Q: How does a small protein grip a surface where acidic side chains, which prefer to stay in water, lie among nonpolar patches? That is the problem at this site on a glucosamine-6-phosphate isomerase/6-phosphogluconolactonase family protein from Bacillales.

The target sequence is: MSIKLEVISNLDELYTRGMELFKEAKENGAKTFGLATGGTMIPLYEKICASDLDFSTCESFNLDEYVGLPATHTESYVSFMKKHLFNQKPFAKSTLPNGEAKDAKAEAKAYEQKLQATTLDFQLLGIGENGHIGFNEPGTPFDAPTHVVTLTESTREANARFFHSINEVPTEAITMGISSILRAKQIVLIAVGEKKRAALEAFIHGEKTIDVPVTALQEHANVIVLTDLTI

The starting design, a 74-residue minibinder, is: MEWRGSPEQRRLYEEALRVLAELKGRDPEAYRRLVHAVAVLVAALSTERRSPRLDEALERAVAEIEELVAEILA

A model of the two together, with the target as the first chain:
Amino acid sequence: MSIKLEVISNLDELYTRGMELFKEAKENGAKTFGLATGGTMIPLYEKICASDLDFSTCESFNLDEYVGLPATHTESYVSFMKKHLFNQKPFAKSTLPNGEAKDAKAEAKAYEQKLQATTLDFQLLGIGENGHIGFNEPGTPFDAPTHVVTLTESTREANARFFHSINEVPTEAITMGISSILRAKQIVLIAVGEKKRAALEAFIHGEKTIDVPVTALQEHANVIVLTDLTI
Amino acid sequence: MEWRGSPEQRRLYEEALRVLAELKGRDPEAYRRLVHAVAVLVAALSTERRSPRLDEALERAVAEIEELVAEILA
């Protein structure tokens, strides 16, 4: 197990450290970055946008995207990335799963093929309370590639504040699988707040199990964890 | 966390968290067992579409937590 746990109680310092990890990766030759959405990432992207980082010679791949939302929809992950990162820090090429694809399963396979055709140098991850990474929920096989998932009611409820009603929240997403994530050369996992404690403790101190998806990262040779939790 | 467990499971979870705090650094094997069981409990109770495997894991996790909490608090 090659996990480097960095406990930083001050969140501004935590997110500054997150930005520094992007800078260090670029200095060490990283060209292809796996990126995540979500509230946890907003302060990180603010630090990155305020920095002198330049991704204009780099490529990005996002973990996931909703099925059934136009890319221009304010709640698409394409729109999230434009708003919070890409408009200020553009990449030479940014790729997300195509949420508008007529055949979402075919799109998931095509996305996986794109991922396998490149070397993913750096993967940014958040973590769910139940241990999910991306949309890989408890029970997802560790060998799962990029695939279509049906969103749980709890996931849809967590996202519902961004829509007029729960009925407008997408019911499916395309997500990088656990095997897709594990192919990254370096993984940086950010876990902030007490709601993340059980999953994070299982990752650091527990045994690998498909019942807690983040524990799959115990197989990885290069994981850095940033957290405000004493573990 | 959206709690999907019974009031009894919630009480057990809260008791387990208190016992974990007492075990840390004092009994590594019991700590590891309880951490694992608590994580499975949280994962299962935060998941709407549980497979039969996850349902069985939940049952084992509840039983393990009950055993450890009773043993340590006895």

A: A binder has to cover the nonpolar patches while leaving charged groups either water or a partner. Every structure and outcome here is a computed view of the interface, and none is a laboratory measurement.

Q: Does the binder swap I72→V strengthen predicted binding?

A: No, it stays about the same. Position 72 lies in the binder's third helix, and neither side chain keeps contact with the target, which probably explains the indifference. The starting design stays.

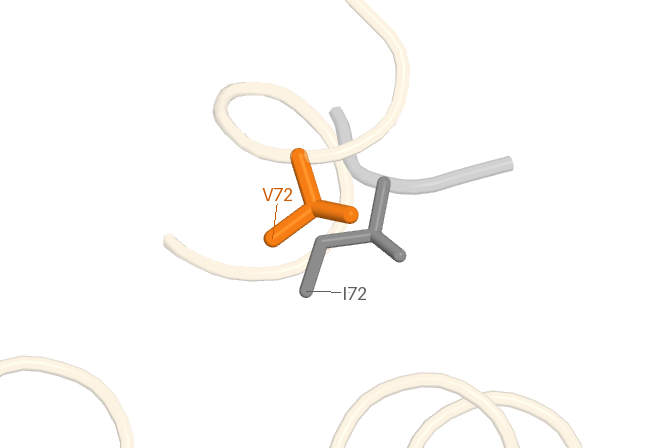
I72→V, with the old side chain gray and the new one orange; target residues, blue in close-ups, are too distant to appear. Only one of the repeated predictions is pictured each time, with dashes for its possible hydrogen bonds; the text goes by what most predictions agree on, which may be fewer bonds.

Q: If the best design so far acquires V42→T/S46→G/L54→Y, which way does predicted binding move?

A: Far downward, most likely. In the binder's second helix, V42 rests against target A198 and S46 against target N130, while L54 in the third meets target P138 and D211. The candidate has no reliable placement. Added polarity, a helix-loosening glycine or a bulky ring could each be responsible.

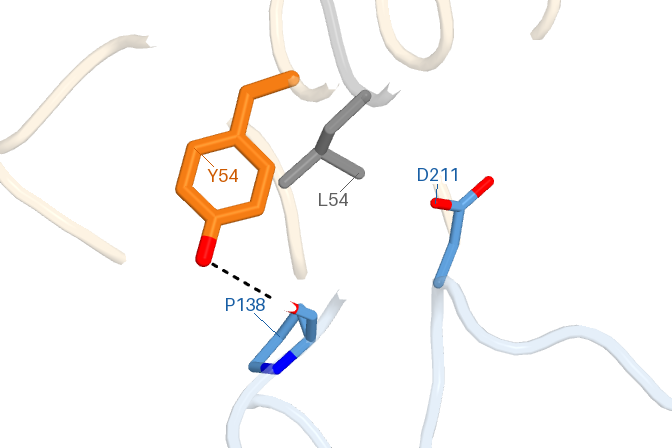
L54→Y beside target P138 and D211.

Q: Is V40→I/R53→Y predicted to bind more strongly or more weakly?

A: Much more weakly. Binder V40, in the second helix, only grazes target V212. Binder R53, in the third, lies against target I210 and forms a salt bridge with D211. Tyrosine cannot supply that positive charge, a plausible cost, though the candidate's own contacts are uncertain and isoleucine may contribute.

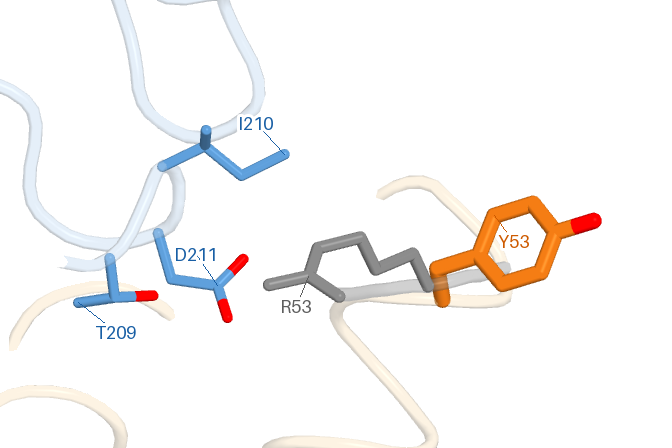
R53→Y with target T209, I210 and D211.

Q: Does E48→Y/R49→Y/R53→K improve modelled binding?

A: No, it gets far weaker. In a binder loop, E48 hydrogen-bonds to the backbone of target E153, and R49 touches target T150. Two aromatic rings may suit this polar stretch poorly, and lysine may not reproduce the bridge to target D211. No dependable arrangement emerges to distinguish these possibilities.

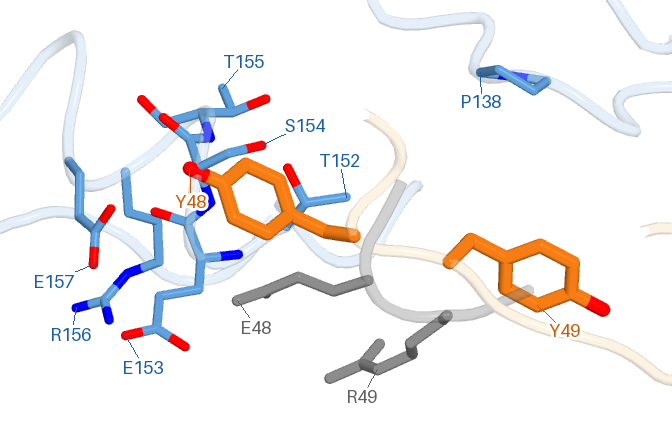
E48→Y/R49→Y laid onto the earlier pose, near target P138 and T152 through E157.

Q: Suppose the design takes E48→K/R53→K. Where does predicted binding go?

A: Downward, most likely. Binder E48 sits near the like charge of target E153, so lysine looks attractive there, yet the candidate cannot be placed with confidence. Perhaps binder position 53 needs arginine's broad hydrogen-bonding group as well as its charge, or perhaps the loop loses its hydrogen bond.

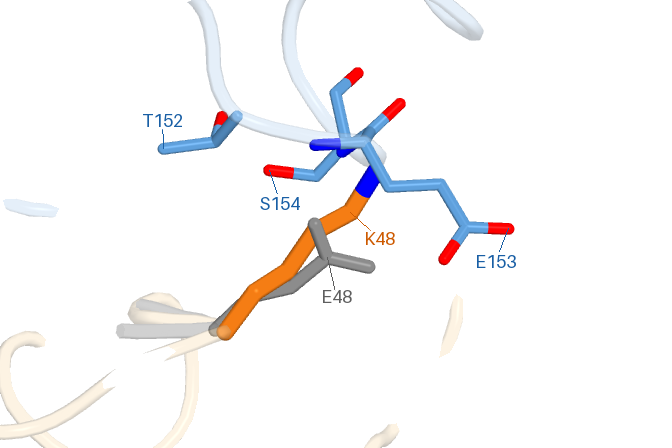
E48→K laid onto the earlier pose, beside target T152, E153 and S154.

Q: Pick the word for the expected binding of A39→F/R53→H: stronger or weaker?

A: Weaker, by a wide margin. Binder A39, in the second helix, sits against target A202, where a phenyl ring may lack room. Histidine is shorter than arginine and mostly neutral, so the bridge to target D211 may also suffer. Both are inferences, since the new contacts are unresolved.

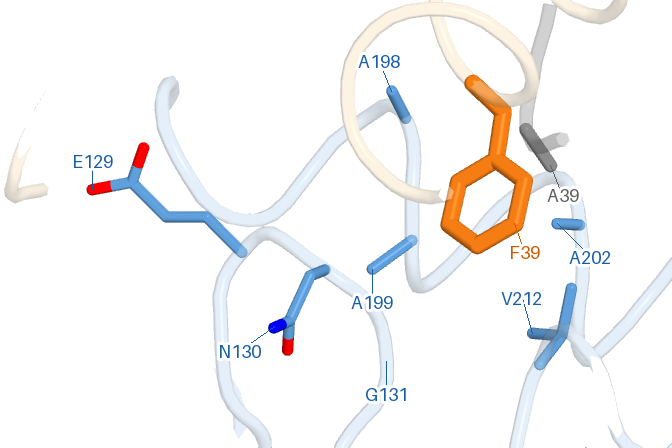
A39→F among target residues including N130, A198, A202 and V212.

Q: Does A39→K/V42→W/R53→H strengthen computed binding?

A: No, it gets much weaker. Large side chains replace the compact ones facing target A202 and A198, and the arginine paired with target D211 goes again. Crowding or a buried charge is plausible, but there is no trustworthy geometry to check. The starting design still stands.

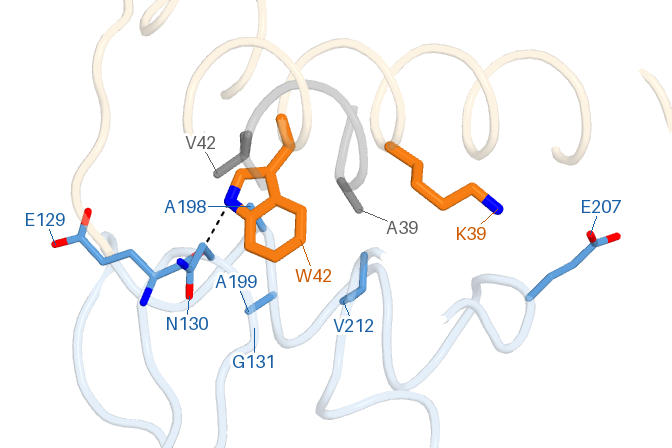
V42→W/A39→K near target residues including E129, A198, E207 and V212.

Q: With A39→G alone, which direction does predicted binding take?

A: Sharply upward, most likely. Alanine's contact with target A202 gives way to glancing contacts with A198, A202 and V212. Binder H36 gains a hydrogen bond to the backbone of target E207, and binder E48 loses its close approach to the charge of target E153. Glycine usually costs helix stability, but removing the methyl may let this helix settle better against the target. This becomes the best design so far.

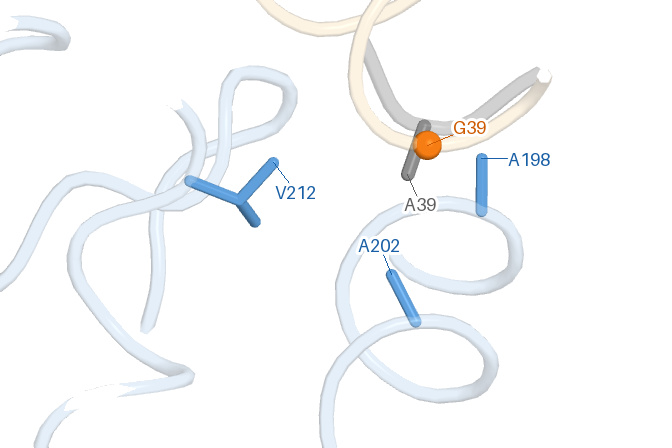
A39→G facing target A198, A202 and V212.

Q: Stronger or weaker in the predictions when K24→R/A30→L is added?

A: Neither; about equal. Binder K24, in a loop, just brushes target I231, whereas arginine hydrogen-bonds to that residue's backbone. Binder position 30, in the second helix, has no lasting contact either way. The new bond may merely replace one with water. Neither swap is kept.

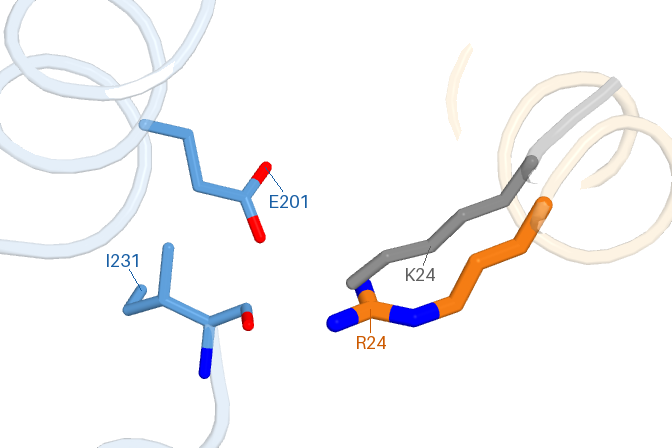
K24→R with target E201 and I231.

Q: Does V35→S/H36→R/V42→K, all in the second helix, strengthen predicted binding?

A: No, it gets far weaker. Serine keeps valine's contact with target H205 but loses E201. Arginine still touches target E207 and T209 and adds G206, but lacks histidine's hydrogen bond to the E207 backbone. Lysine retains target A198 and gains a salt bridge with E129. That new charge pair apparently cannot offset the other changes.

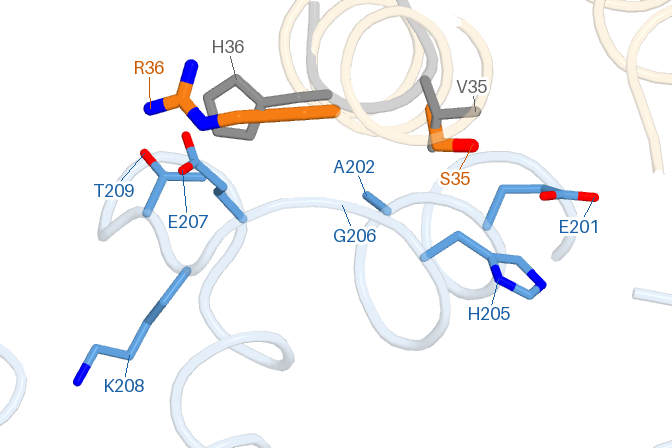
H36→R/V35→S near target E201, A202 and H205 through T209.

Q: If the best design so far acquires A43→D/A57→L, where does modelled binding move?

A: Steeply downward, most likely. Binder A43, in the second helix, nestles against target N130, and binder A57, in the third, skims target D211. Aspartate brings negative charge toward an acidic surface and leucine adds bulk. Either could hurt, and the candidate's position on the target is uncertain.

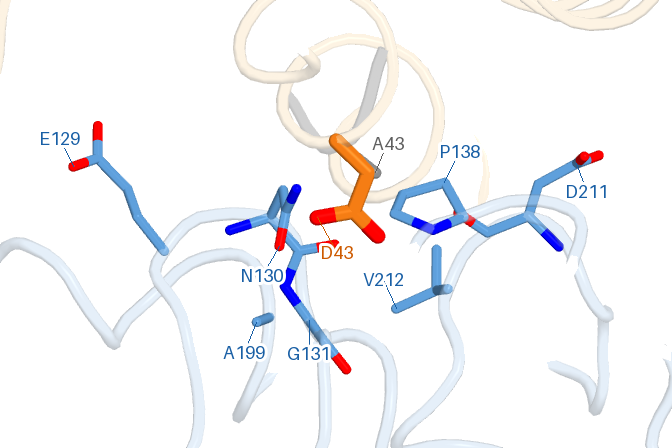
A43→D laid onto the earlier pose, with target residues including E129, N130 and D211.

Q: Which word fits the predicted binding of G39→V/S46→L/L54→H, stronger or weaker?

A: Weaker, and greatly so. Binder G39 lies close to target A198, A202 and V212, S46 now touches target E129 and N130, and L54 meets target P138 and D211. No convincing fit emerges for the replacements. Crowding by valine would agree with every other swap at binder position 39, though its share cannot be separated.

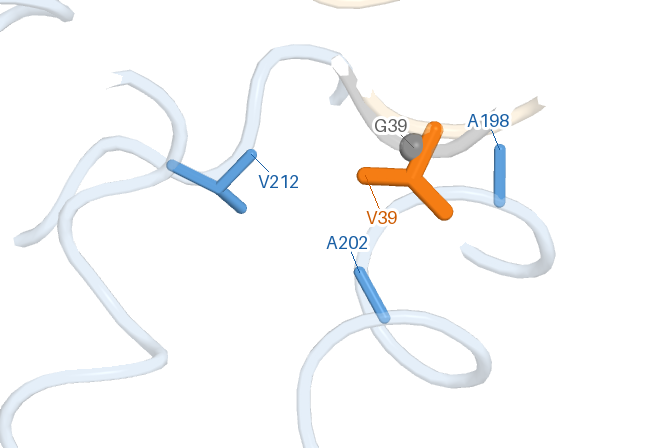
G39→V facing target A198, A202 and V212.

Q: Does M1→V/R32→Y/R53→Q strengthen expected binding?

A: No, it gets weaker. At the binder's tip, valine makes fuller contact with target E129 than methionine does. In the second helix, tyrosine trades a salt bridge with target E207 for contact with H205. Glutamine loses target I210 and reduces the D211 salt bridge to a hydrogen bond. Giving up charge pairs is a likely cost. Only A39→G carries forward so far.

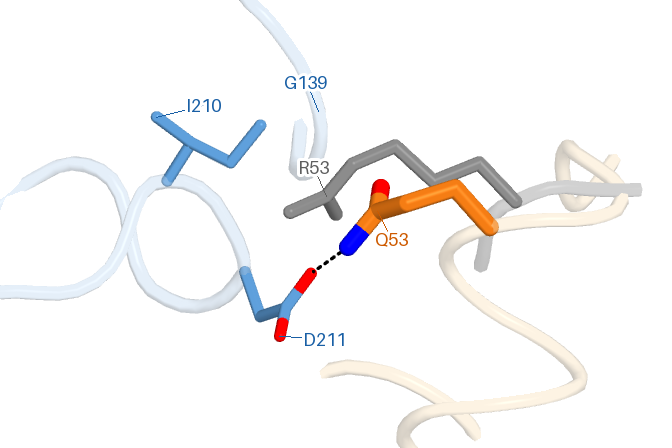
R53→Q with target G139, I210 and D211.

Q: Suppose that design acquires Y31→L/V35→A. Which way does predicted binding go?

A: Far upward, most likely. Both second-helix positions shrink yet keep their partners: target H205 for position 31, and target E201 and H205 for position 35. The binder's first helix now joins in, with L17 against target R197 and L20 against target E201, although binder K24 nears the like charge of target R197. Smaller side chains may allow a closer approach, but neither swap earns the credit alone. Both are kept.

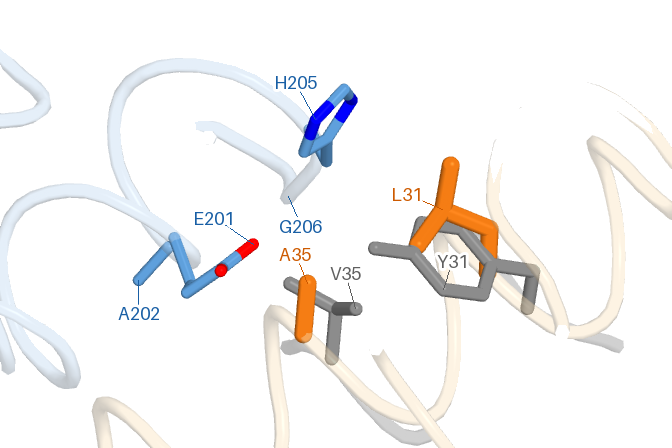
V35→A/Y31→L with target E201, A202, H205 and G206.

Q: Is computed binding stronger or weaker with R10→Y/A21→E?

A: Neither; about equal. Both first-helix positions start without a persistent target contact, and tyrosine gains none. Glutamate approaches the like charge of target E201. Elsewhere, binder M1 gains contact with target N130, and binder R4 hydrogen-bonds to target S154. These effects may cancel, and the swaps are dropped.

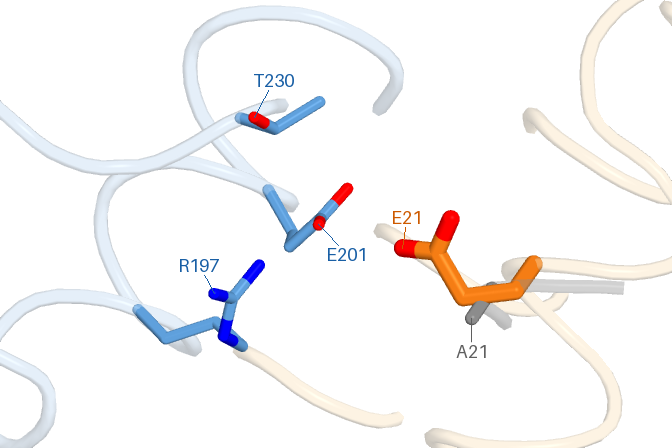
A21→E near target R197, E201 and T230.

Q: Does E2→R/S46→T/E71→R strengthen predicted binding?

A: Yes, it does. Binder position 46 shifts from target N130 to E129 as threonine adds a methyl group. Binder M1 gains contact with both, and binder Y13 reaches target A198. Binder positions 2, in the opening loop, and 71, in the third helix, hold no steady contact before or after, though positive charge could help from a distance. The contributions are not isolated, and all three swaps carry forward.

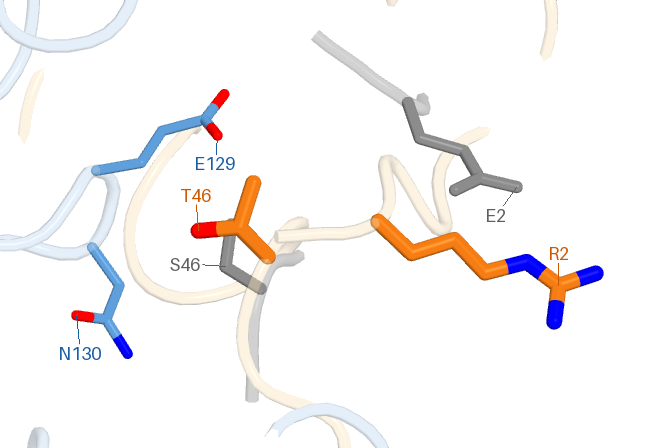
S46→T/E2→R with target E129 and N130.

Q: Where does that leave the design?

A: The overall best carries E2→R/Y31→L/V35→A/A39→G/S46→T/E71→R. It is predicted to bind far better than the start, with a confidently modelled interface.

Its sequence is: MRWRGSPEQRRLYEEALRVLAELKGRDPEALRRLAHAVGVLVAALTTERRSPRLDEALERAVAEIEELVARILA

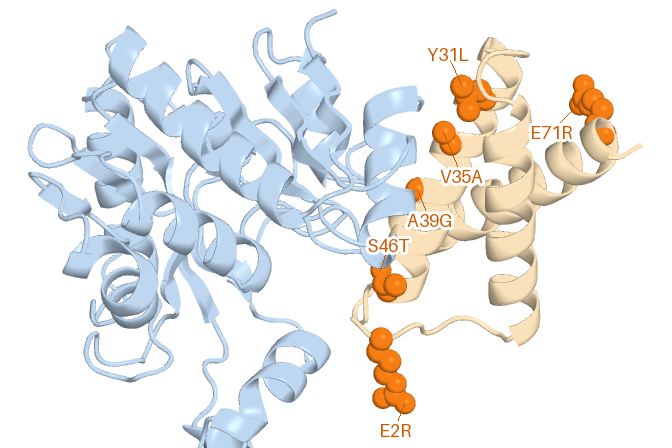
The whole final complex, with the target pale blue, the binder pale orange and side chains that differ from the start as orange spheres.

Q: What does this target want from a binder?

A: The predictions favor a low-profile second helix against the target helix bearing A198, E201, A202 and H205. Glycine at binder position 39 has the clearest support, followed by L31 and A35 as a pair, with compact V42, A43 and T46 further along. The binder's first helix adds largely nonpolar contact through Y13, L17 and L20.

Around that patch, the favored design pairs binder K24, R32 and R53 with target E201, E207 and D211, respectively. Binder H36 and E48 hydrogen-bond to the target's backbone, and binder L54 rests against target D211.

The predictions disfavor candidates that put bulk at binder positions 39 and 42, place an acid at 43, or replace H36 or R53, although those warnings all come from combined swaps. They favor small side chains where the helices meet, with charge partners and backbone hydrogen bonds around them.